# Redesigning a minibinder against a Nocardia DUF3558 protein

The target is a DUF3558 domain-containing protein from Nocardia.

Target sequence: MTSRSLSWKVSGLVLGAVFVLAGCGPSDDGNGKPTGSTNSPATSKAGLAADVPSGFNPCNDVPQAVLDSEKLRQKIPNDSNANGGVKWRGCMWVQPDGYAASIQTTNITVDLVREKKFPDSREFTIGTRHAISTRQVDDHPEAACTVNVEMKGGSLEFNLTNPASNKATGQLNTCDLARGLAEKVAPAMPAST

Starting binder sequence: NDEELEKYAKKLFKEFKKIKKEKGLDDVSMKDADDYFEAKSKFNIALDEGVQFVLEKLEKKGLTDKQQQKVLRKFVKIFKRKYGPEVDDDDD

A model of the two together, with the target as the first chain:
């Protein structure tokens, strides 16, 4: 069973071909060049929104029933910034003797994560939202997993940490835990986000 | 009282930092990181290790859930101040 569509990857190739118009940019004045600036210079990154997505606050809007079902406790504010205007806003919770989870809105998009080509990347869908799970560290790859769930202007990011020494959950796959948590939280996200 | 809980959080942070140094573990700081994807993930692993260390100590002390949360929040605040990501210079 293919969880990700090969036809989806083919769509990326078609997009590149469309950007190469047969039109040219000769002399101007009504030139056959695209008027209205349909030509776009190749850029190395999708534009980063100035702030994180709004409309869902992980610290307040993750349903308590979801947190209880995952034995996640001890809500702790967990905001971060990084170079280049990258931002995270949200909270973390911990399962005693088990995994910890940060749930944050970020202006990092699923596309941006995909472009990094992290090992063991897996793409899937939660409802109507694209999502990706990635392992973003090399030295303890089973101890962490990141899931980004598509939002307008960024993503909802789940960062789980679950080293094998955790008595309650250390035997569980961290990416499976991250995806499961994302699947439980995503229904609470308003469709407009 | 809250003052004692904050002092205890500071003590636990110093203990955790000493343990990491004694084991030869690198400090995981986002402050100077060029690759913030990997840096954030490493920071989260180290923070979780610290939080589990604190939880283990707190369970032995028999604190209430409210008291534990105050210690954890102060520990995390100290940890993020020391190793947390860069902030924009909007604050000047």
């Amino acid at each position: 069973m293919t969880s990700r569509s090969l036809s989806w990857k083919v769509s990326g190739l078609v997009l590149g071909a469309v950007f190469v118009l047969a039109g040219c940019g000769p002399s101007d004045d009504g030139n056959g060049k695209p008027t209205g600036s349909t030509n776009s210079p190749a850029t190395s990154k999708a534009g980063l929104a100035a702030d994180v997505p709004s409309g869902f606050n992980p610290c307040n809007d993750v349903p308590q029933a979801v947190l209880d079902s995952e034995k996640l406790r001890q809500k702790i504010p967990n905001d971060s910034n990084a170079n280049g205007g990258v931002k995270w806003r949200g909270c973390m919770w911990v399962q005693p003797d088990g995994y910890a989870a940060s749930i944050q809105t970020t202006n990092i998009t699923v596309d941006l994560v995909r472009e990094k080509k992290f090992p063991d990347s897996r793409e899937f869908t939660i409802g109507t939202r694209h999502a990706i799970s990635t392992r973003q560290v090399d030295d303890h790859p089973e101890a962490a997993c990141t899931v980004n769930v598509e939002m307008k202007g960024g993503s909802l990011e789940f960062n789980l940490t679950n080293p094998a020494s955790n008595k309650a959950t250390g035997q569980l796959n961290t990416c499976d835990l991250a995806r499961g948590l994302a699947e439980k939280v995503a229904p609470a996200m308003p469709a407009s986000t | 009282n809250d003052e004692e809980l904050e002092k205890y959080a500071k003590k636990l942070f110093k203990e955790f930092k000493k343990i990491k140094k004694e084991k030869g573990l690198d400090d995981v700081s986002m402050k100077d990181a060029d690759d913030y994807f990997e840096a954030k993930s490493k920071f989260n692993i180290a923070l979780d290790e610290g939080v589990q260390f604190v939880l283990e100590k707190l369970e032995k002390k028999g604190l209430t859930d409210k008291q534990q949360q105050k210690v954890l929040r102060k520990f995390v605040k100290i940890f993020k101040r020391k190793y947390g990501p860069e902030v924009d210079d909007d604050d000047d």

All structures and binding effects described here come from computation, not from measurement.

## Design 1: Q69L

Gln69, in the binder's third helix, hydrogen-bonds to the backbone of target Lys75. With Q69L, predicted binding holds steady versus the starting design.

Leucine cannot make that bond and rests against target Gln74 instead. The new packing may offset the loss, or the bond may be worth little. The replacement is not kept.

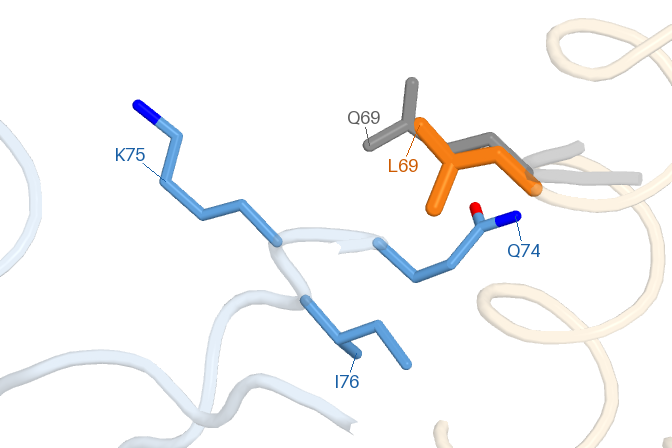
Q69L, with the old side chain in gray, the new one in orange, and target Gln74, Lys75 and Ile76 in blue. These views use one predicted model apiece and draw its polar contacts as dashes; some don't hold up in repeat predictions, and the text doesn't count them.

## Design 2: L72I

One turn along the same helix, binder Leu72 lies against target Gln74. Modelled binding after L72I moves neither up nor down relative to the best design so far, which is still the starting sequence.

Isoleucine keeps that contact and adds target Ile76, while binder Phe37 loses touch with target Leu112. The two equally sized hydrophobic side chains seem interchangeable here, and Leu72 stays.

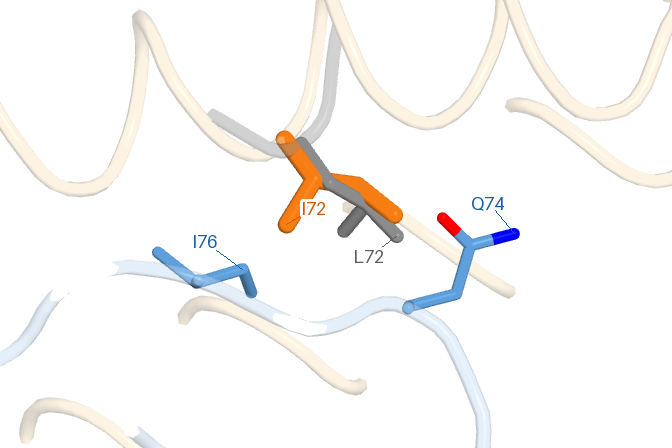
L72I beside target Gln74 and Ile76.

## Design 3: D65E

Asp65, also in the binder's third helix, only grazes target Gln74. The predicted outcome for D65E, compared with the best design so far, is a wash.

The longer glutamate forms a salt bridge with the target's Arg73, and another appears between binder Asp88 and target Arg89. Ion pairs often barely repay the cost of shedding water, which may explain why these bring no benefit. The replacement is dropped.

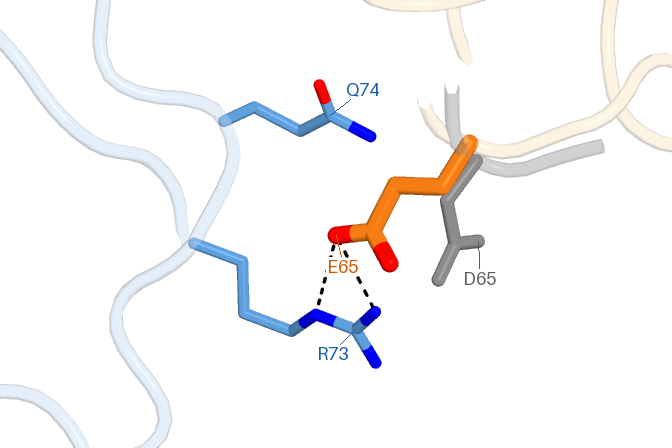
D65E with the target's Arg73 and Gln74.

## Design 4: D48E

In the binder's second helix, Asp48 sits against the target strand residues Ala100 and Thr161 and hydrogen-bonds to the latter. D48E leaves computed binding level with the best design so far.

Glutamate touches both residues but gives up the hydrogen bond. The binder shifts, bringing its Ile45 onto target Thr161 and its Val51 onto target Met92, so added packing plausibly compensates. Asp48 is retained.

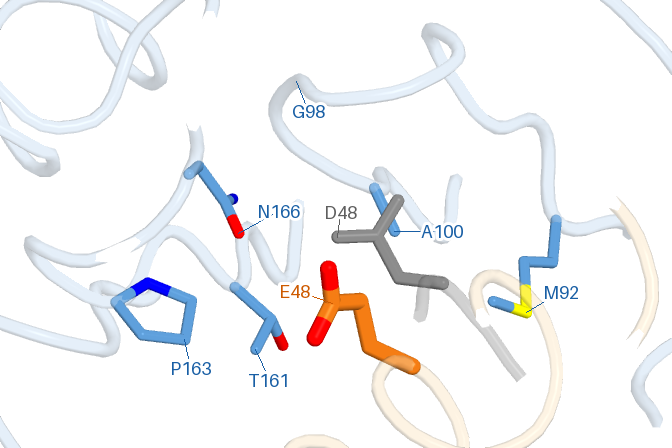
D48E among target Met92, Gly98, Ala100, Thr161, Pro163 and Asn166.

## Design 5: E38G

Glu38, in the binder's second helix, contacts target Val137 and lies near the like charge of target Asp138. After E38G, expected binding neither rises nor falls relative to the best design so far.

Glycine makes only faint contact with target Gln136 and Val137, and binder Phe37 trades target Leu112 for Val113. Relief from repulsion may be cancelled by lost packing and by glycine's poor fit in helices. The replacement is set aside.

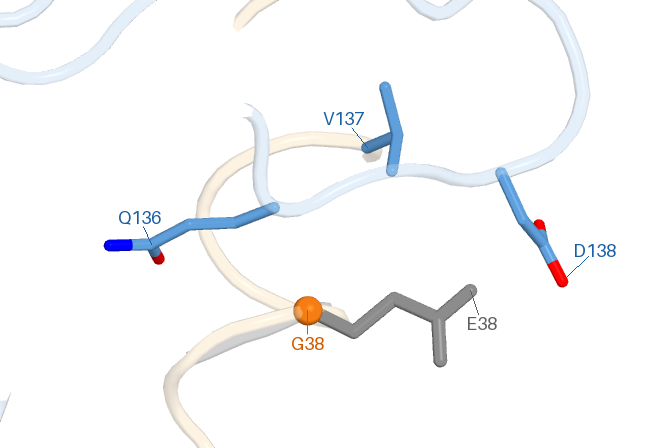
E38G near target Gln136, Val137 and Asp138.

## Design 6: K40R

Binder Lys40, in the second helix, leans on target Trp88 and hydrogen-bonds to target Gln104. Against the best design so far, K40R comes out as a predicted tie.

The binder repositions, and arginine keeps both interactions while adding a hydrogen bond to target Ser80 and a salt bridge with target Glu157. This richer network does not account for the flat result; perhaps either long, positive side chain is enough. Lys40 remains.

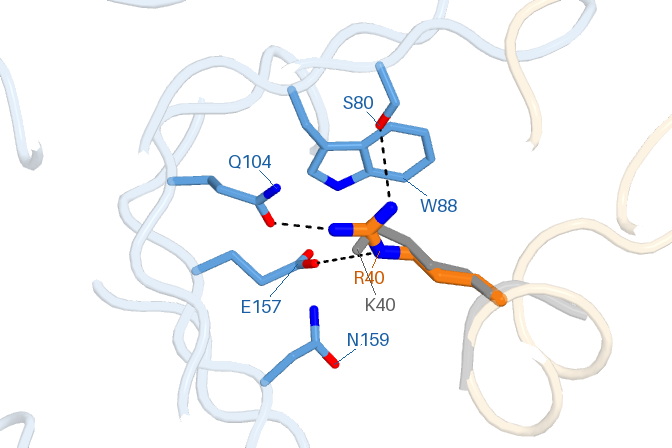
K40R with target Ser80, Trp88, Gln104 and Glu157, the old binder overlaid on the new pose.

## Design 7: Q69T

Q69T puts a short polar residue in place of binder Gln69, the hydrogen-bond partner of the target's Lys75 backbone. Predicted binding is about unchanged from the best design so far.

Threonine hydrogen-bonds to target Gln74 instead. Glutamine, leucine and threonine all fare alike, which suggests that no particular interaction is needed at this position. The starting sequence stands.

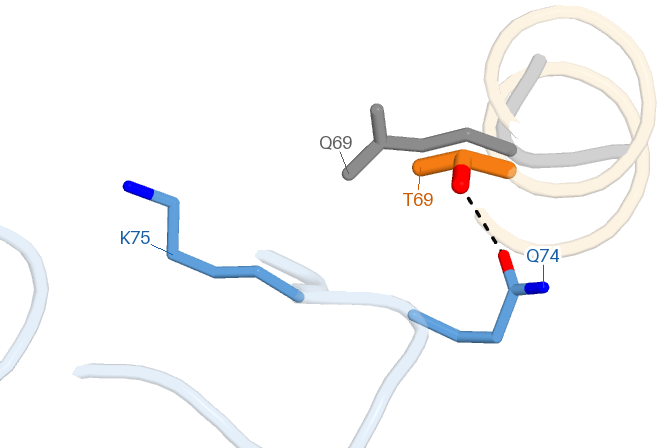
Q69T beside target Gln74 and Lys75, with the old binder superimposed on the new pose.

## Design 8: D88R

Asp88, in the loop that ends the binder, just brushes target Asn81. In the model, the charge reversal D88R moves binding in neither direction from the best design so far.

Arginine is just as loosely engaged with Asn81, and binder Phe37 loses its contact with target Leu112. Charge probably matters little at such a peripheral position. The replacement is not carried forward.

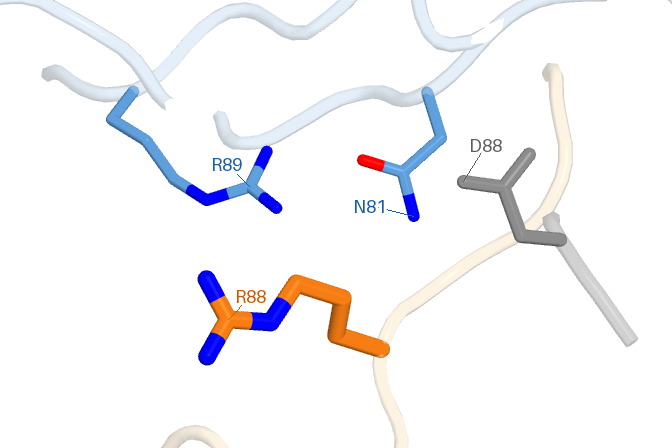
D88R with target Asn81 and Arg89, the old binder placed over the new pose.

## Design 9: N44H

Asn44, in the binder's second helix, lightly touches the target strand residues Asn159 and Thr161. The computed outcome for N44H, with the best design so far as the comparison, is a loss.

Histidine presses against Asn159, and binder Ser41 gains a hydrogen bond to target Gln136, so the contacts alone do not explain the decline. One possibility is that a rigid ring fits this polar patch less comfortably than a small amide. Asn44 stays.

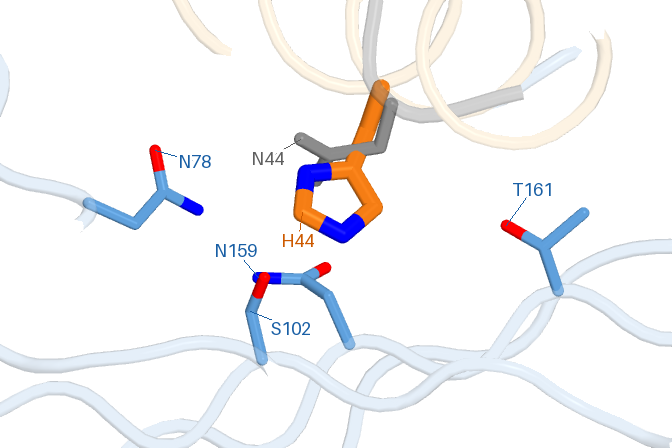
N44H facing target Asn78, Ser102, Asn159 and Thr161.

## Design 10: L55I

Further along the second helix, binder Leu55 makes a hydrophobic contact with target Val94. With L55I, modelled binding holds steady versus the best design so far.

The binder settles differently, but isoleucine still covers Val94. This contact appears indifferent to where the side chain branches, and Leu55 is kept.

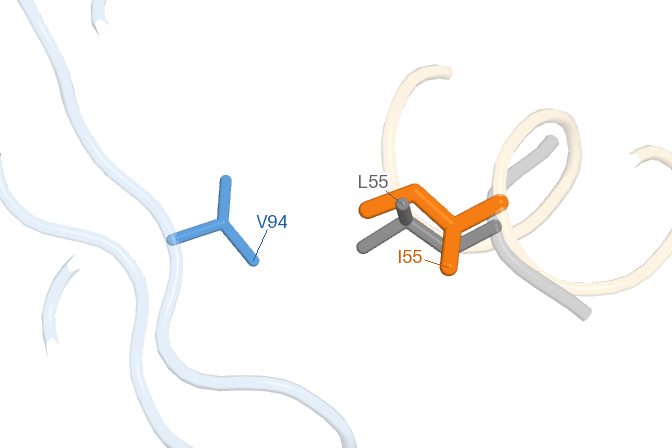
L55I next to target Val94.

## Design 11: P85T

Pro85, in the loop after the binder's third helix, rests on target Ser80 and Asn81. After P85T, predicted binding moves upward relative to the best design so far.

Threonine hydrogen-bonds to the backbone of Asn81. As the binder shifts, its Lys80 gains a hydrogen bond to target Ser80 and its Val51 meets target Met92, while its Phe37 leaves target Leu112. Proline's ring restricts the backbone, so a small, more flexible polar residue may let the loop sit better along the target strand. P85T is carried forward in the new best design so far.

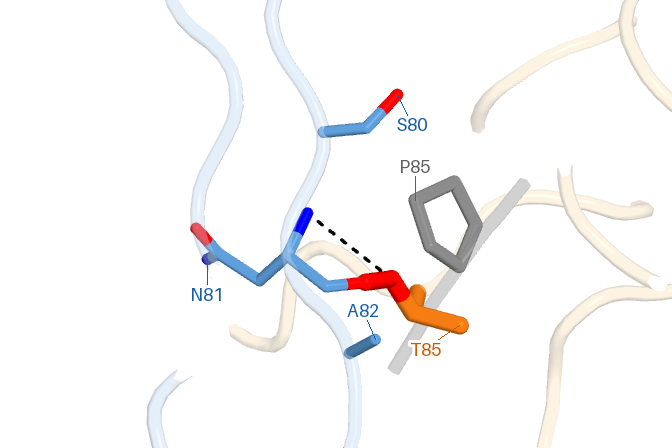
P85T alongside target Ser80, Asn81 and Ala82.

## Design 12: V76F

Binder Val76, in the third helix, sits against the target's Ile76. Compared with the best design so far, which now contains Thr85, V76F is a predicted loss.

Phenylalanine spreads across target Ile76, Pro77 and Asn78, but the binder moves and its Val51 separates from target Met92. The large ring probably wins local contact at the expense of the overall fit. Val76 is retained.

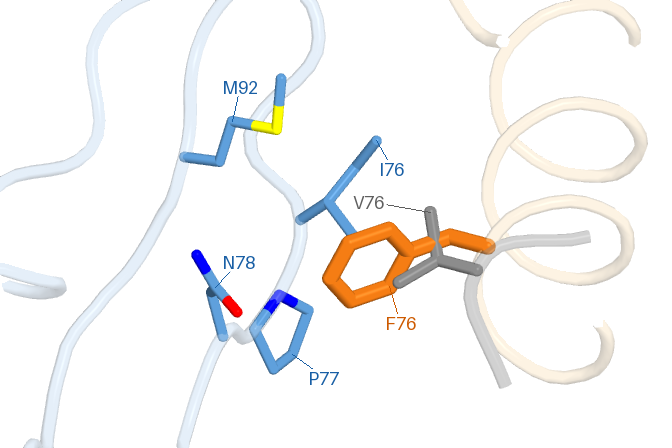
V76F with target Ile76, Pro77, Asn78 and Met92.

## Design 13: E3K

Glu3, in the binder's first helix, has no lasting contact with the target. With E3K, computed binding stays level with the best design so far.

Lysine does not engage the target either, which is the likely reason its charge makes no difference. The binder does shift, and its Val51 loses target Met92 and Val94 at no evident cost, a caution against blaming any outcome on one lost contact. The replacement is dropped.

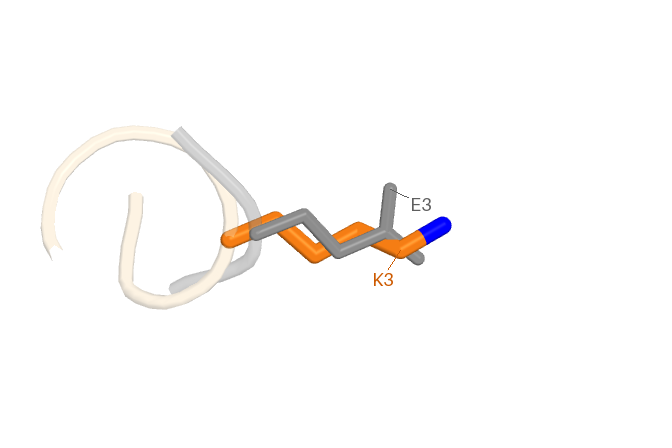
E3K, with no target residue near enough to be shown.

## Design 14: T85S

Binder Thr85 hydrogen-bonds to the backbone of target Asn81, and T85S removes its methyl group. Per the model, binding moves neither up nor down from the best design so far.

In a shifted pose, serine lies against Asn81 without the hydrogen bond. That bond therefore looks dispensable, and the earlier gain more likely comes from exchanging proline for a small, adaptable residue. Thr85 stays.

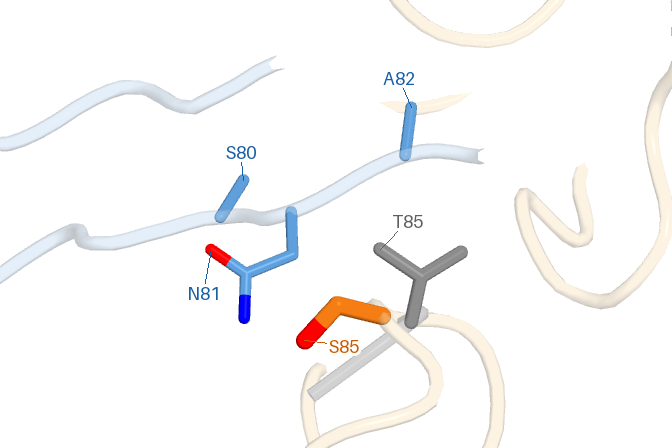
T85S beside target Ser80, Asn81 and Ala82.

## Design 15: A33Y

Ala33, in the loop before the binder's second helix, hydrogen-bonds through its backbone to target Asn83. The expected result of A33Y is weaker binding than in the best design so far.

Tyrosine finds no stable partner on the target, and the backbone bond disappears as the binder moves. A new salt bridge between binder Lys42 and target Asp139 does not make up the difference. The loop may need a small residue to approach Asn83, and Ala33 is kept.

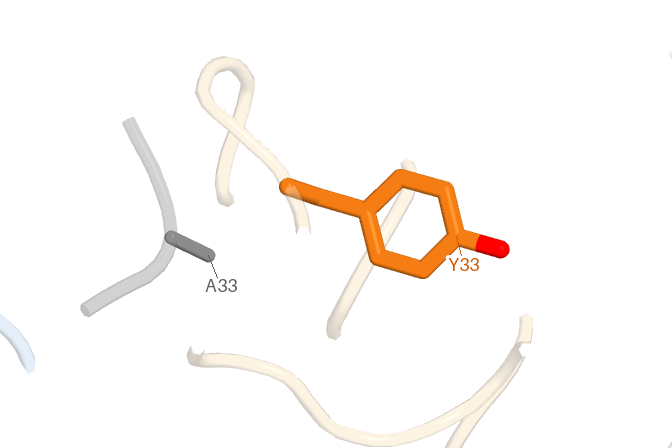
A33Y, with no target residue close enough to appear.

## Design 16: Q52M

In the best design so far, Gln52 of the binder's second helix touches target Val94 and hydrogen-bonds to the backbones of target Gln95 and Gly98. With Q52M, predicted binding improves over that design.

Methionine gives up those bonds and nestles against target Tyr99, Ala100, Thr161 and Pro163. The binder shifts, and its Lys40 loses a salt bridge that it makes with target Glu157 in the P85T design. A flexible hydrophobic side chain covering this largely nonpolar patch seems to be worth more than the lost polar interactions. Q52M is kept.

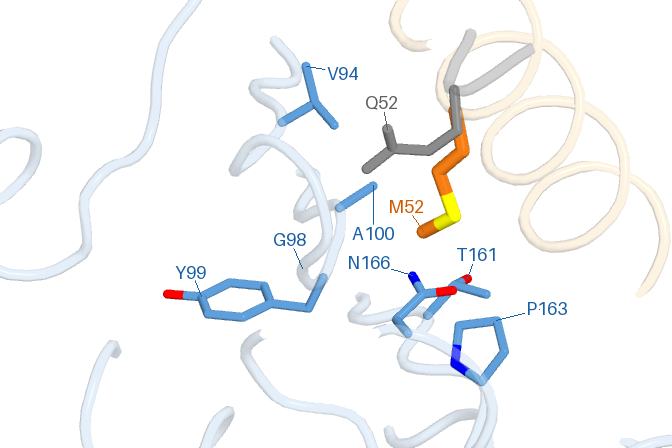
Q52M among target Val94, Gly98, Tyr99, Ala100, Thr161 and Pro163.

## The resulting binder

The best design overall combines P85T and Q52M. It is predicted to bind far better than the starting design, and its interface is modelled with confidence.

Final binder sequence: NDEELEKYAKKLFKEFKKIKKEKGLDDVSMKDADDYFEAKSKFNIALDEGVMFVLEKLEKKGLTDKQQQKVLRKFVKIFKRKYGTEVDDDDD

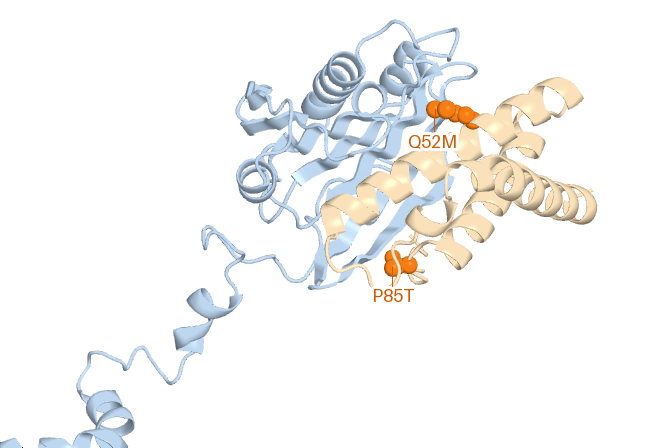
The whole final complex, with the target in pale blue, the binder in pale orange, and the side chains from P85T and Q52M as orange spheres.

## What this target wants from a binder

The predictions favor an interface built around the binder's second helix. Its aromatic residues, never varied here, make broad contacts: Tyr36 with target Ala82, Val86, Trp88 and Ile108, and Phe37 with target Ile108, Val113, Lys116 and Phe118. Binder Leu47, Val51 and Leu55 supply aliphatic cover for target Met92 and Val94. At binder position 52, methionine is preferred to glutamine and reaches the patch around target Tyr99 and Pro163.

The helix also carries polar contacts. Lysine or arginine suits position 40, beside target Trp88 and Gln104. Asparagine suits position 44, by target Asn159, and either acidic residue serves at 48, by target Thr161.

The binder's third helix and following loop meet the target from Gln74 to Asn81, with binder Arg73 and Lys80 bonding to its backbone. Here the predictions favor a compact valine at 76 and threonine or serine over proline at 85.

The replacements to avoid put rings where the binder has small side chains: tyrosine at 33, histidine at 44 and phenylalanine at 76. Those tried at binder positions 3, 38, 65, 69, 72 and 88 make little difference, and extra salt bridges or hydrogen bonds do not by themselves signal stronger predicted binding.